Stepwise edits to a minibinder against glutathione S-transferase 1

Our target is glutathione S-transferase 1 from Caligidae.

The target sequence is: MFRLYGIDYSAPFRAVAMTAELSKATYDFVQVDPFKGETQKREFLALNSQHNVPVMQHGDFILNESRAISGYIASQFDKSGKLYPKDPKVNSRINQRLHFDNGVFYKSLFNIVIKRFFGDKMEASKEKIKLMEKALGWANDMLIETGFVANTEYITIADISFLATYSTIKACDIISLHNYKDLNDWAQRCSLLIPNYDQINQKGASKFGELYKEKGF

We start from this 93-residue minibinder: MNLSKEEALEILKKHGFNLSYKDLEKILSPEYKDKLVEKVKKVDPEKAKELDEYVRLVRFVQAETGGSEENQEEVDELISIILKLLKKLEENQ

Structure prediction before any mutation:
Amino acid sequence: MFRLYGIDYSAPFRAVAMTAELSKATYDFVQVDPFKGETQKREFLALNSQHNVPVMQHGDFILNESRAISGYIASQFDKSGKLYPKDPKVNSRINQRLHFDNGVFYKSLFNIVIKRFFGDKMEASKEKIKLMEKALGWANDMLIETGFVANTEYITIADISFLATYSTIKACDIISLHNYKDLNDWAQRCSLLIPNYDQINQKGASKFGELYKEKGF
Amino acid sequence: MNLSKEEALEILKKHGFNLSYKDLEKILSPEYKDKLVEKVKKVDPEKAKELDEYVRLVRFVQAETGGSEENQEEVDELISIILKLLKKLEENQ
């Protein structure tokens, strides 16, 4: 059993929660809401001086960065060994996809979100929309060979990370996604593989979408 | 307004705030933010509301990035807004 700190409207947190579900790992959830300043409290800083969420605590092992946490959870608890395999070529591809999500795919969403929240009436610029469309196109290309983003015949933590990002883009309604048939089919297939998907991911994605459309909280 | 950063930090210090880039987390704390918002209300209630929103959003950026350059840019803008308002408060006394 481990403890997981975060909040369900956060895509990085939801990716960790979905990984735990598929790994059949149990955890104690502690809600931490950055908008309320809860990441600024002394008790949280003792866990993570960077103020970011999610944070995992497993005994005396404390780890931030959702994509690293997902790797740990899958390695520790997934008995199938498929969510994060040890084979160097498979493992490295998954790691490459996690870096792509962090630096390109999720980043394209985040850059639009921060301008919406901090601007008086900022709609996403055509440049930021084009960057998101490129990221979507690259994510779609990654699906073509096997139907999963890391070239495996099965779901991995890379798919889970992408799914949290993609479902959040959909919930924010930034651009129409109806023409991304491969991504939509993949998202549907992955959602059917994750028990309690609506409660773990869709509910929080929808809440974040509402925050985005109303310009934050 | 074209306040130097040094002038801005001096005004903050006069009003009981010891802010620097290294102490940025203090302005994001609930206690520090509430004290600052109350001072700004005395000068400009609408700007006090804007300040409160900016702090909440900067917390969000920090929670997503862990202190990236994007977070620093938004923090600098927040500091600029605060300093302009506190300078008006000092001039009205």

Every structure and every verdict on binding that follows comes from prediction, and none has been measured.

We begin with R59W, which is predicted to strengthen binding to the target greatly. Position 59 sits in the binder's fourth helix. The arginine lies against target P34 and G37 and hydrogen-bonds to the backbone of F35. Tryptophan gives up that bond and P34, and instead spreads across F35, K36, G37 and Q40. A broad, rigid ring probably covers this target loop better than a flexible charged chain does. Nearby, binder R56 picks up a hydrogen bond to the F35 backbone, while binder E70 loses its salt bridge to target K107. We carry R59W forward in the parent sequence, the best design so far, against which each new step is judged.

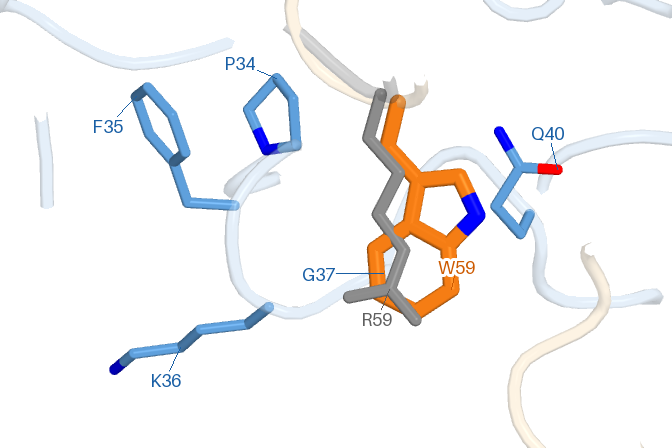
R59W beside target P34, F35, K36, G37 and Q40, with the old side chain in gray, the new one in orange and the target's residues in blue. The close-ups each come from a single predicted structure, whose polar contacts are dashed; some don't hold up in repeat predictions, and the text doesn't count them.

Next comes E53D, and from what the model says, it likely has no real effect on binding. Position 53, earlier in the same helix, rests against target F217 with either side chain. Aspartate keeps the charge and is one carbon shorter, so that extra reach seems to matter little. We keep E53.

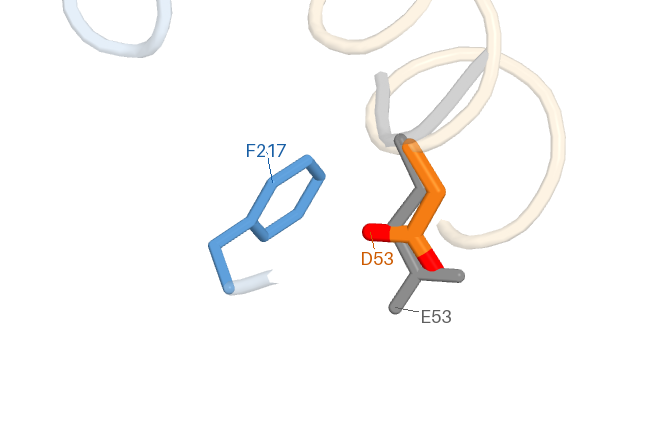
E53D with target F217.

Now P30N/R56M/A63M: a much worse binder, by prediction. In the parent sequence, P30 in the binder's third helix touches target G37 and Q40, R56 engages F35 and F217, and A63 nestles against P34 while its backbone hydrogen-bonds to that of V53. After the edits, the model cannot place the binder reliably, so we have no new contacts to read. Methionine may be too big for a spot where the two backbones meet, but either of the other edits could share the blame. We drop all three.

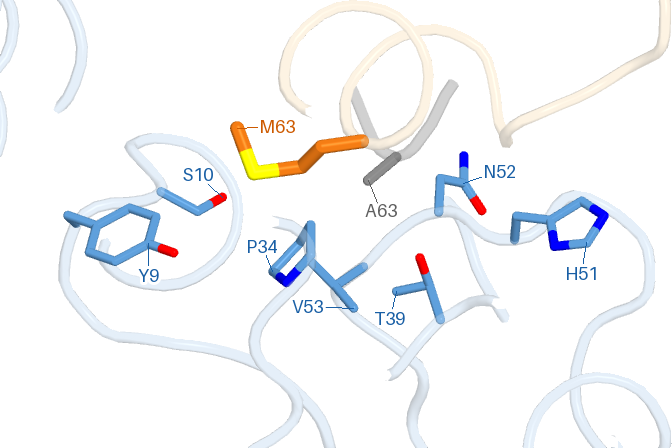
A63M among target Y9, S10, P34, T39, H51, N52 and V53.

The edit L57I likely leaves complex formation unaffected. Leucine in the fourth helix lies against target F117 and F118. Isoleucine keeps both and also reaches F217, and binder F60 now touches target Y9. The added contacts bring no clear benefit, which suggests that either hydrophobic side chain serves these aromatic rings about equally well. L57 stays.

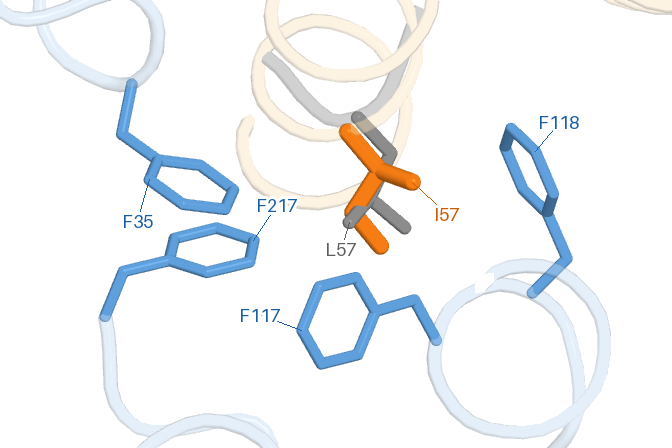
L57I with target F35, F117, F118 and F217.

If we introduce F60W/E74F, what we see in the prediction is tighter binding. Binder F60 sits among target F35, F110, V113, F117 and F208, and tryptophan meets the same residues with a larger ring. In the fifth helix, E74 touches only target F118, whereas phenylalanine covers I114 as well. The salt bridge from binder E70 to target K107 also returns. Fuller packing at 60 and replacing a charge beside a hydrophobic surface at 74 are both plausible reasons, and we cannot separate them here. Both edits join the parent sequence.

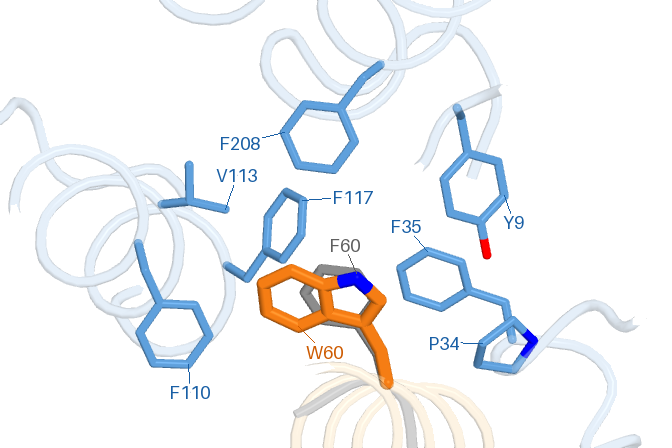
F60W among target Y9, P34, F35, F110, V113, F117 and F208.

Our next step, W59F/W60F in the binder, is predicted to weaken binding to the target sharply. At 59, phenylalanine keeps target G37 and Q40 but no longer reaches K36. At 60, it loses target F110 and picks up Y9, and the neighboring binder V61 loses target I114. Both positions are still aromatic, so ring size seems to matter at one or both of them. We keep the tryptophans.

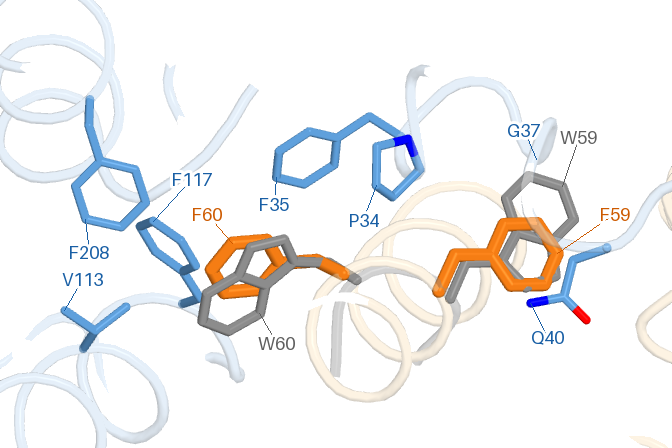
W60F and W59F with target P34, F35, G37, Q40, V113, F117 and F208.

The pair E53Q/E70I weakens predicted binding to the target. Glutamine at 53 trades the contact with target F217 for a hydrogen bond to the backbone of K215. Isoleucine at 70, in the fifth helix, cannot form the salt bridge to target K107 and finds no lasting partner. Binder E69 takes over that bridge and touches target F110, but binder G66 loses its backbone hydrogen bond to target Q50. Since the bridge is replaced, the cost may lie in the wider rearrangement. Neither edit is kept.

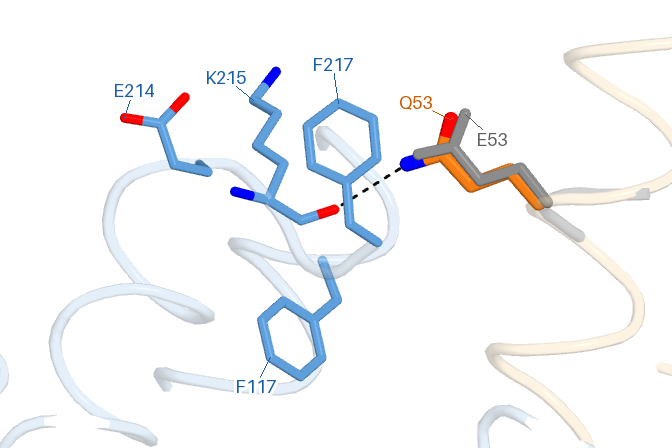
E53Q with target F117, E214, K215 and F217.

Then we try F74Y, which according to the model likely makes little difference to binding. Tyrosine lies on target I114 and F118 just as phenylalanine does. The ring appears to do the work, and the added hydroxyl shows no new interaction. The parent sequence keeps F74 at this step.

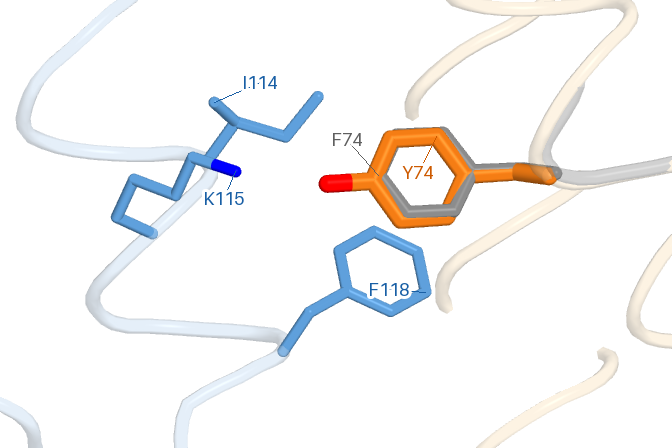
F74Y with target I114, K115 and F118.

Now Y32N/N71G/F74Y: a better binder, as computed. Positions 32 and 71, in the binder's third and fifth helices, make no lasting contact with the target before or after. Y74 now reaches target F110 as well as I114 and F118, and binder W60 gains target I114. We have just seen F74Y do little alone, so the gain seems to need at least one of the other edits. They may subtly change how the helices sit, though the contacts do not show how. All three are carried forward.

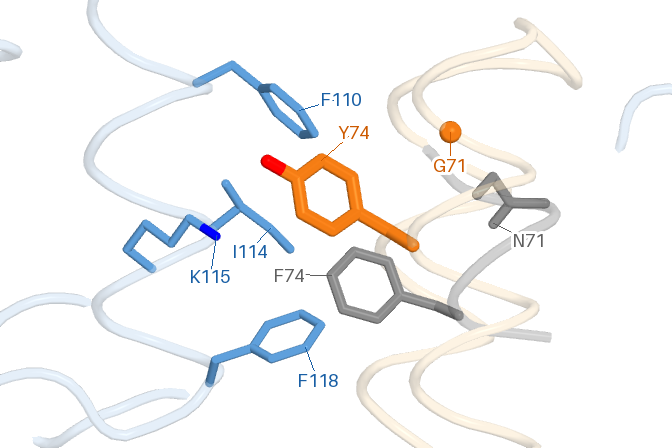
F74Y and N71G with target F110, I114, K115 and F118.

The combination Q62P/A63Q likely disfavors complex formation, and strongly. Binder Q62 hydrogen-bonds to target Q40 and leans on H51, next to the close backbone pairing of binder A63 with target V53. With the edits, no trustworthy arrangement of the complex emerges. Proline removes the side chain's hydrogen-bonding group and tends to disrupt a helix, while glutamine may crowd the space that alanine fits. This is the second time a bigger residue at 63 accompanies such a collapse, though never as a lone edit. We discard both.

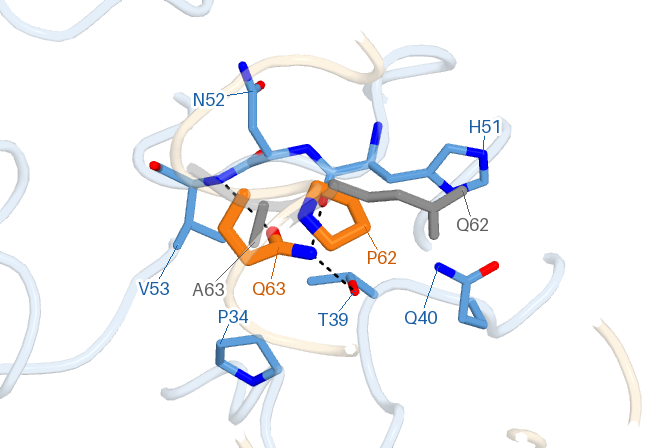
A63Q and Q62P with target P34, T39, Q40, H51, N52 and V53.

If we introduce R56A, the model shows us essentially steady binding. The binder's arginine lies against target F35 and hydrogen-bonds to its backbone. Alanine loses the bond but touches both F35 and F217. We can infer that the charge and the hydrogen bond are dispensable here. With no clear gain, the parent sequence is unchanged.

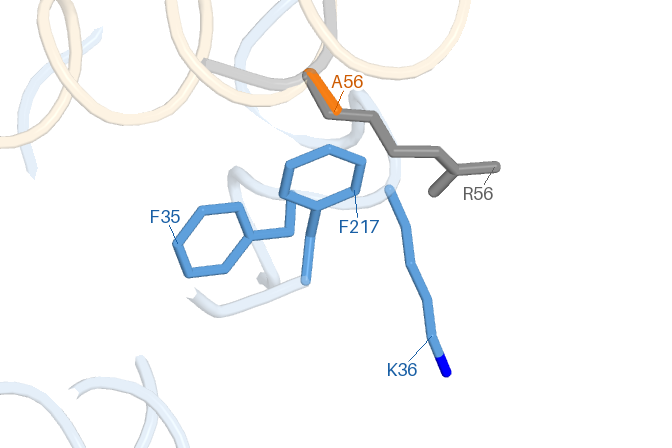
R56A with target F35, K36 and F217.

Three edits together, E53V/Y74R/I81V in the binder, leave predicted binding to the target about as it is. Valine at 53 keeps the contact with target F217. Arginine at 74 holds on to target F118 but loses F110 and I114, and binder W60 loses I114 too. Farther along the fifth helix, I81 only grazes target F118, and valine has no lasting contact. The contacts do not explain why these losses cost so little, but they caution us against calling a ring at 74 essential. We keep none of the three.

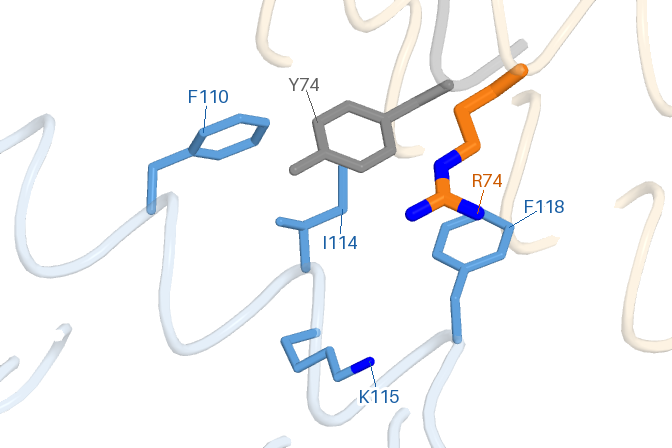
Y74R with target F110, I114, K115 and F118.

The set L57K/E64F/L78F is expected to weaken binding to the target greatly. Lysine at 57 still touches target F118, but replaces packing against F117 with a hydrogen bond to its backbone, bringing a charge among aromatic rings. Phenylalanine at 64, in the fourth helix, touches target S10, F110 and F208 but forfeits the glutamate's hydrogen bond to Y106. In the fifth helix, phenylalanine at 78 loses the leucine's contact with target F118. Binder E53 and W60 also lose target F217 and I114, respectively. Any of these could contribute, and we drop the set.

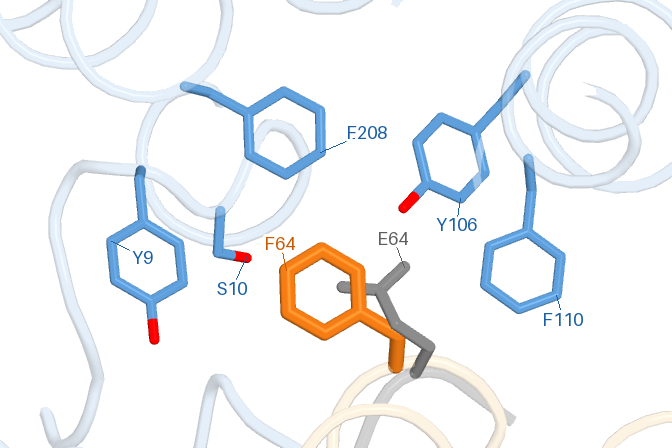
E64F with target Y9, S10, Y106, F110 and F208.

We turn to E53Y/W59S, which the model says likely diminishes binding. Tyrosine at 53 keeps target F217, adds F117, and hydrogen-bonds to the backbones of F117 and K215. Serine at 59 hydrogen-bonds to target T39 and the P34 backbone, but the tryptophan's coverage of F35, K36, G37 and Q40 is gone. Binder W60 gains target P34 and loses I114. A reasonable reading is that the new hydrogen bonds do not repay the loss of the large ring. The parent sequence stands.

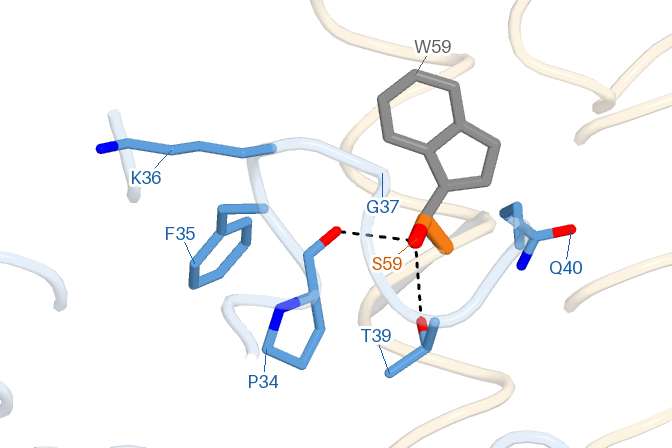
W59S with target P34, F35, K36, G37, T39 and Q40.

Next, L28Y/R56I: a better binder in the prediction. In the binder's second helix, L28 has no lasting target contact in the parent sequence, and tyrosine just brushes target Q40. Isoleucine at 56 gives up the hydrogen bond to the target F35 backbone and packs against both F35 and F217. A branched hydrophobic side chain plausibly suits those rings. Alanine reached the same pair without a gain, though, so the extra bulk, the tyrosine or both may be responsible. We carry both edits forward.

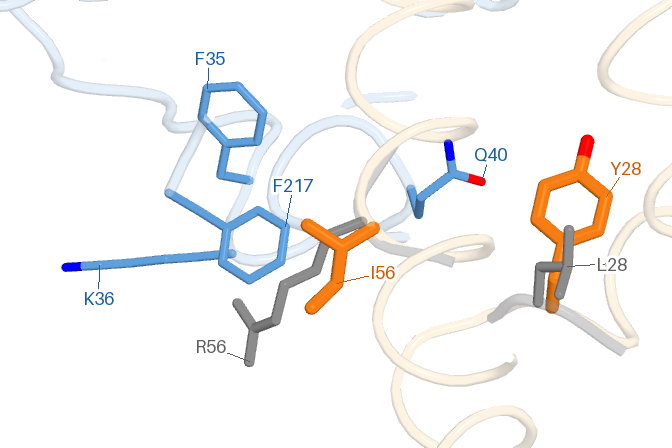
R56I and L28Y with target F35, K36, Q40 and F217.

The edit W59Q likely disfavors complex formation by a wide margin. Glutamine keeps only target Q40, losing F35, K36 and G37, and binder P30 loses target G37 as well. Because this edit comes alone, it supports our inference that this loop needs broad coverage, as the arginine, phenylalanine and serine variants also suggest. We keep W59.

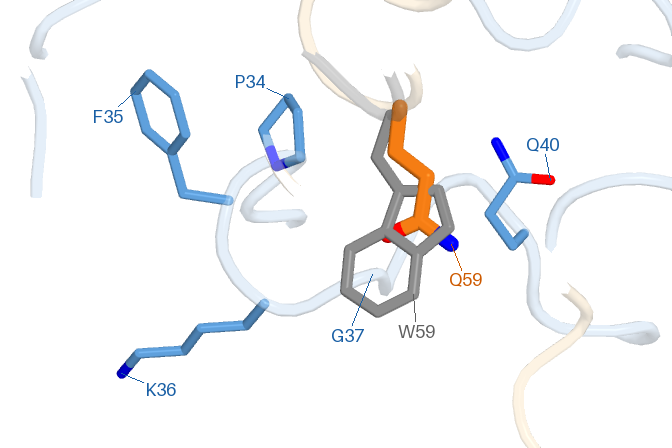
W59Q with target P34, F35, K36, G37 and Q40.

Our best design overall therefore carries L28Y/Y32N/R56I/R59W/F60W/N71G/E74Y. It is predicted to bind far better than the starting design, and the model is confident of its interface.

Its sequence is: MNLSKEEALEILKKHGFNLSYKDLEKIYSPENKDKLVEKVKKVDPEKAKELDEYVILVWWVQAETGGSEEGQEYVDELISIILKLLKKLEENQ

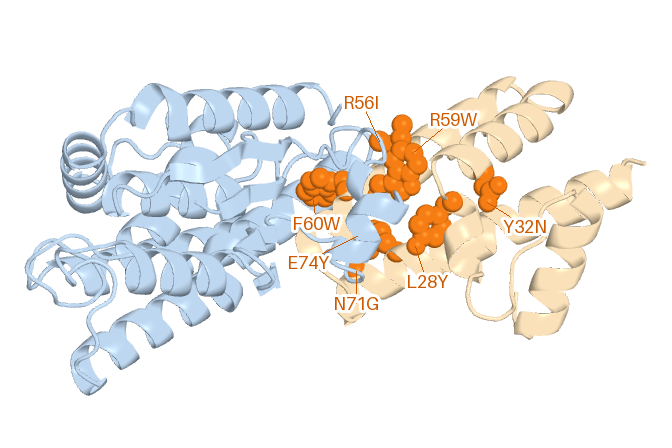
The whole final complex, with the target in pale blue, the binder in pale orange and the side chains that differ from the start as orange spheres.

So what does this target want from a binder? The predictions favor an interface carried by the fourth helix, most clearly with tryptophan at 59 lying over target F35, K36, G37 and Q40. They also favor hydrophobic side chains against the target's aromatic surface: W60 among F35, F110, V113, I114 and F117, leucine or isoleucine at 57 against F117 and F118, and I56 against F35 and F217. Binder Y54, V58 and V61 add to the packing on target F118, though we never vary them. An aromatic ring at 74 suits target I114 and F118, but that position, like 53, tolerates some variety.

Beside this packing, the favored designs keep a small A63 for the backbone pairing with target V53, along with binder Q62 bonded to target Q40, binder E64 to target Y106, and binder E70 to target K107. The predictions argue most directly against giving up the tryptophan at 59. From edits made only in combination, they also caution against a smaller ring at 60, bulk at 63, proline at 62, a charge at 57, and hydrophobic replacements for the glutamates at 64 and 70.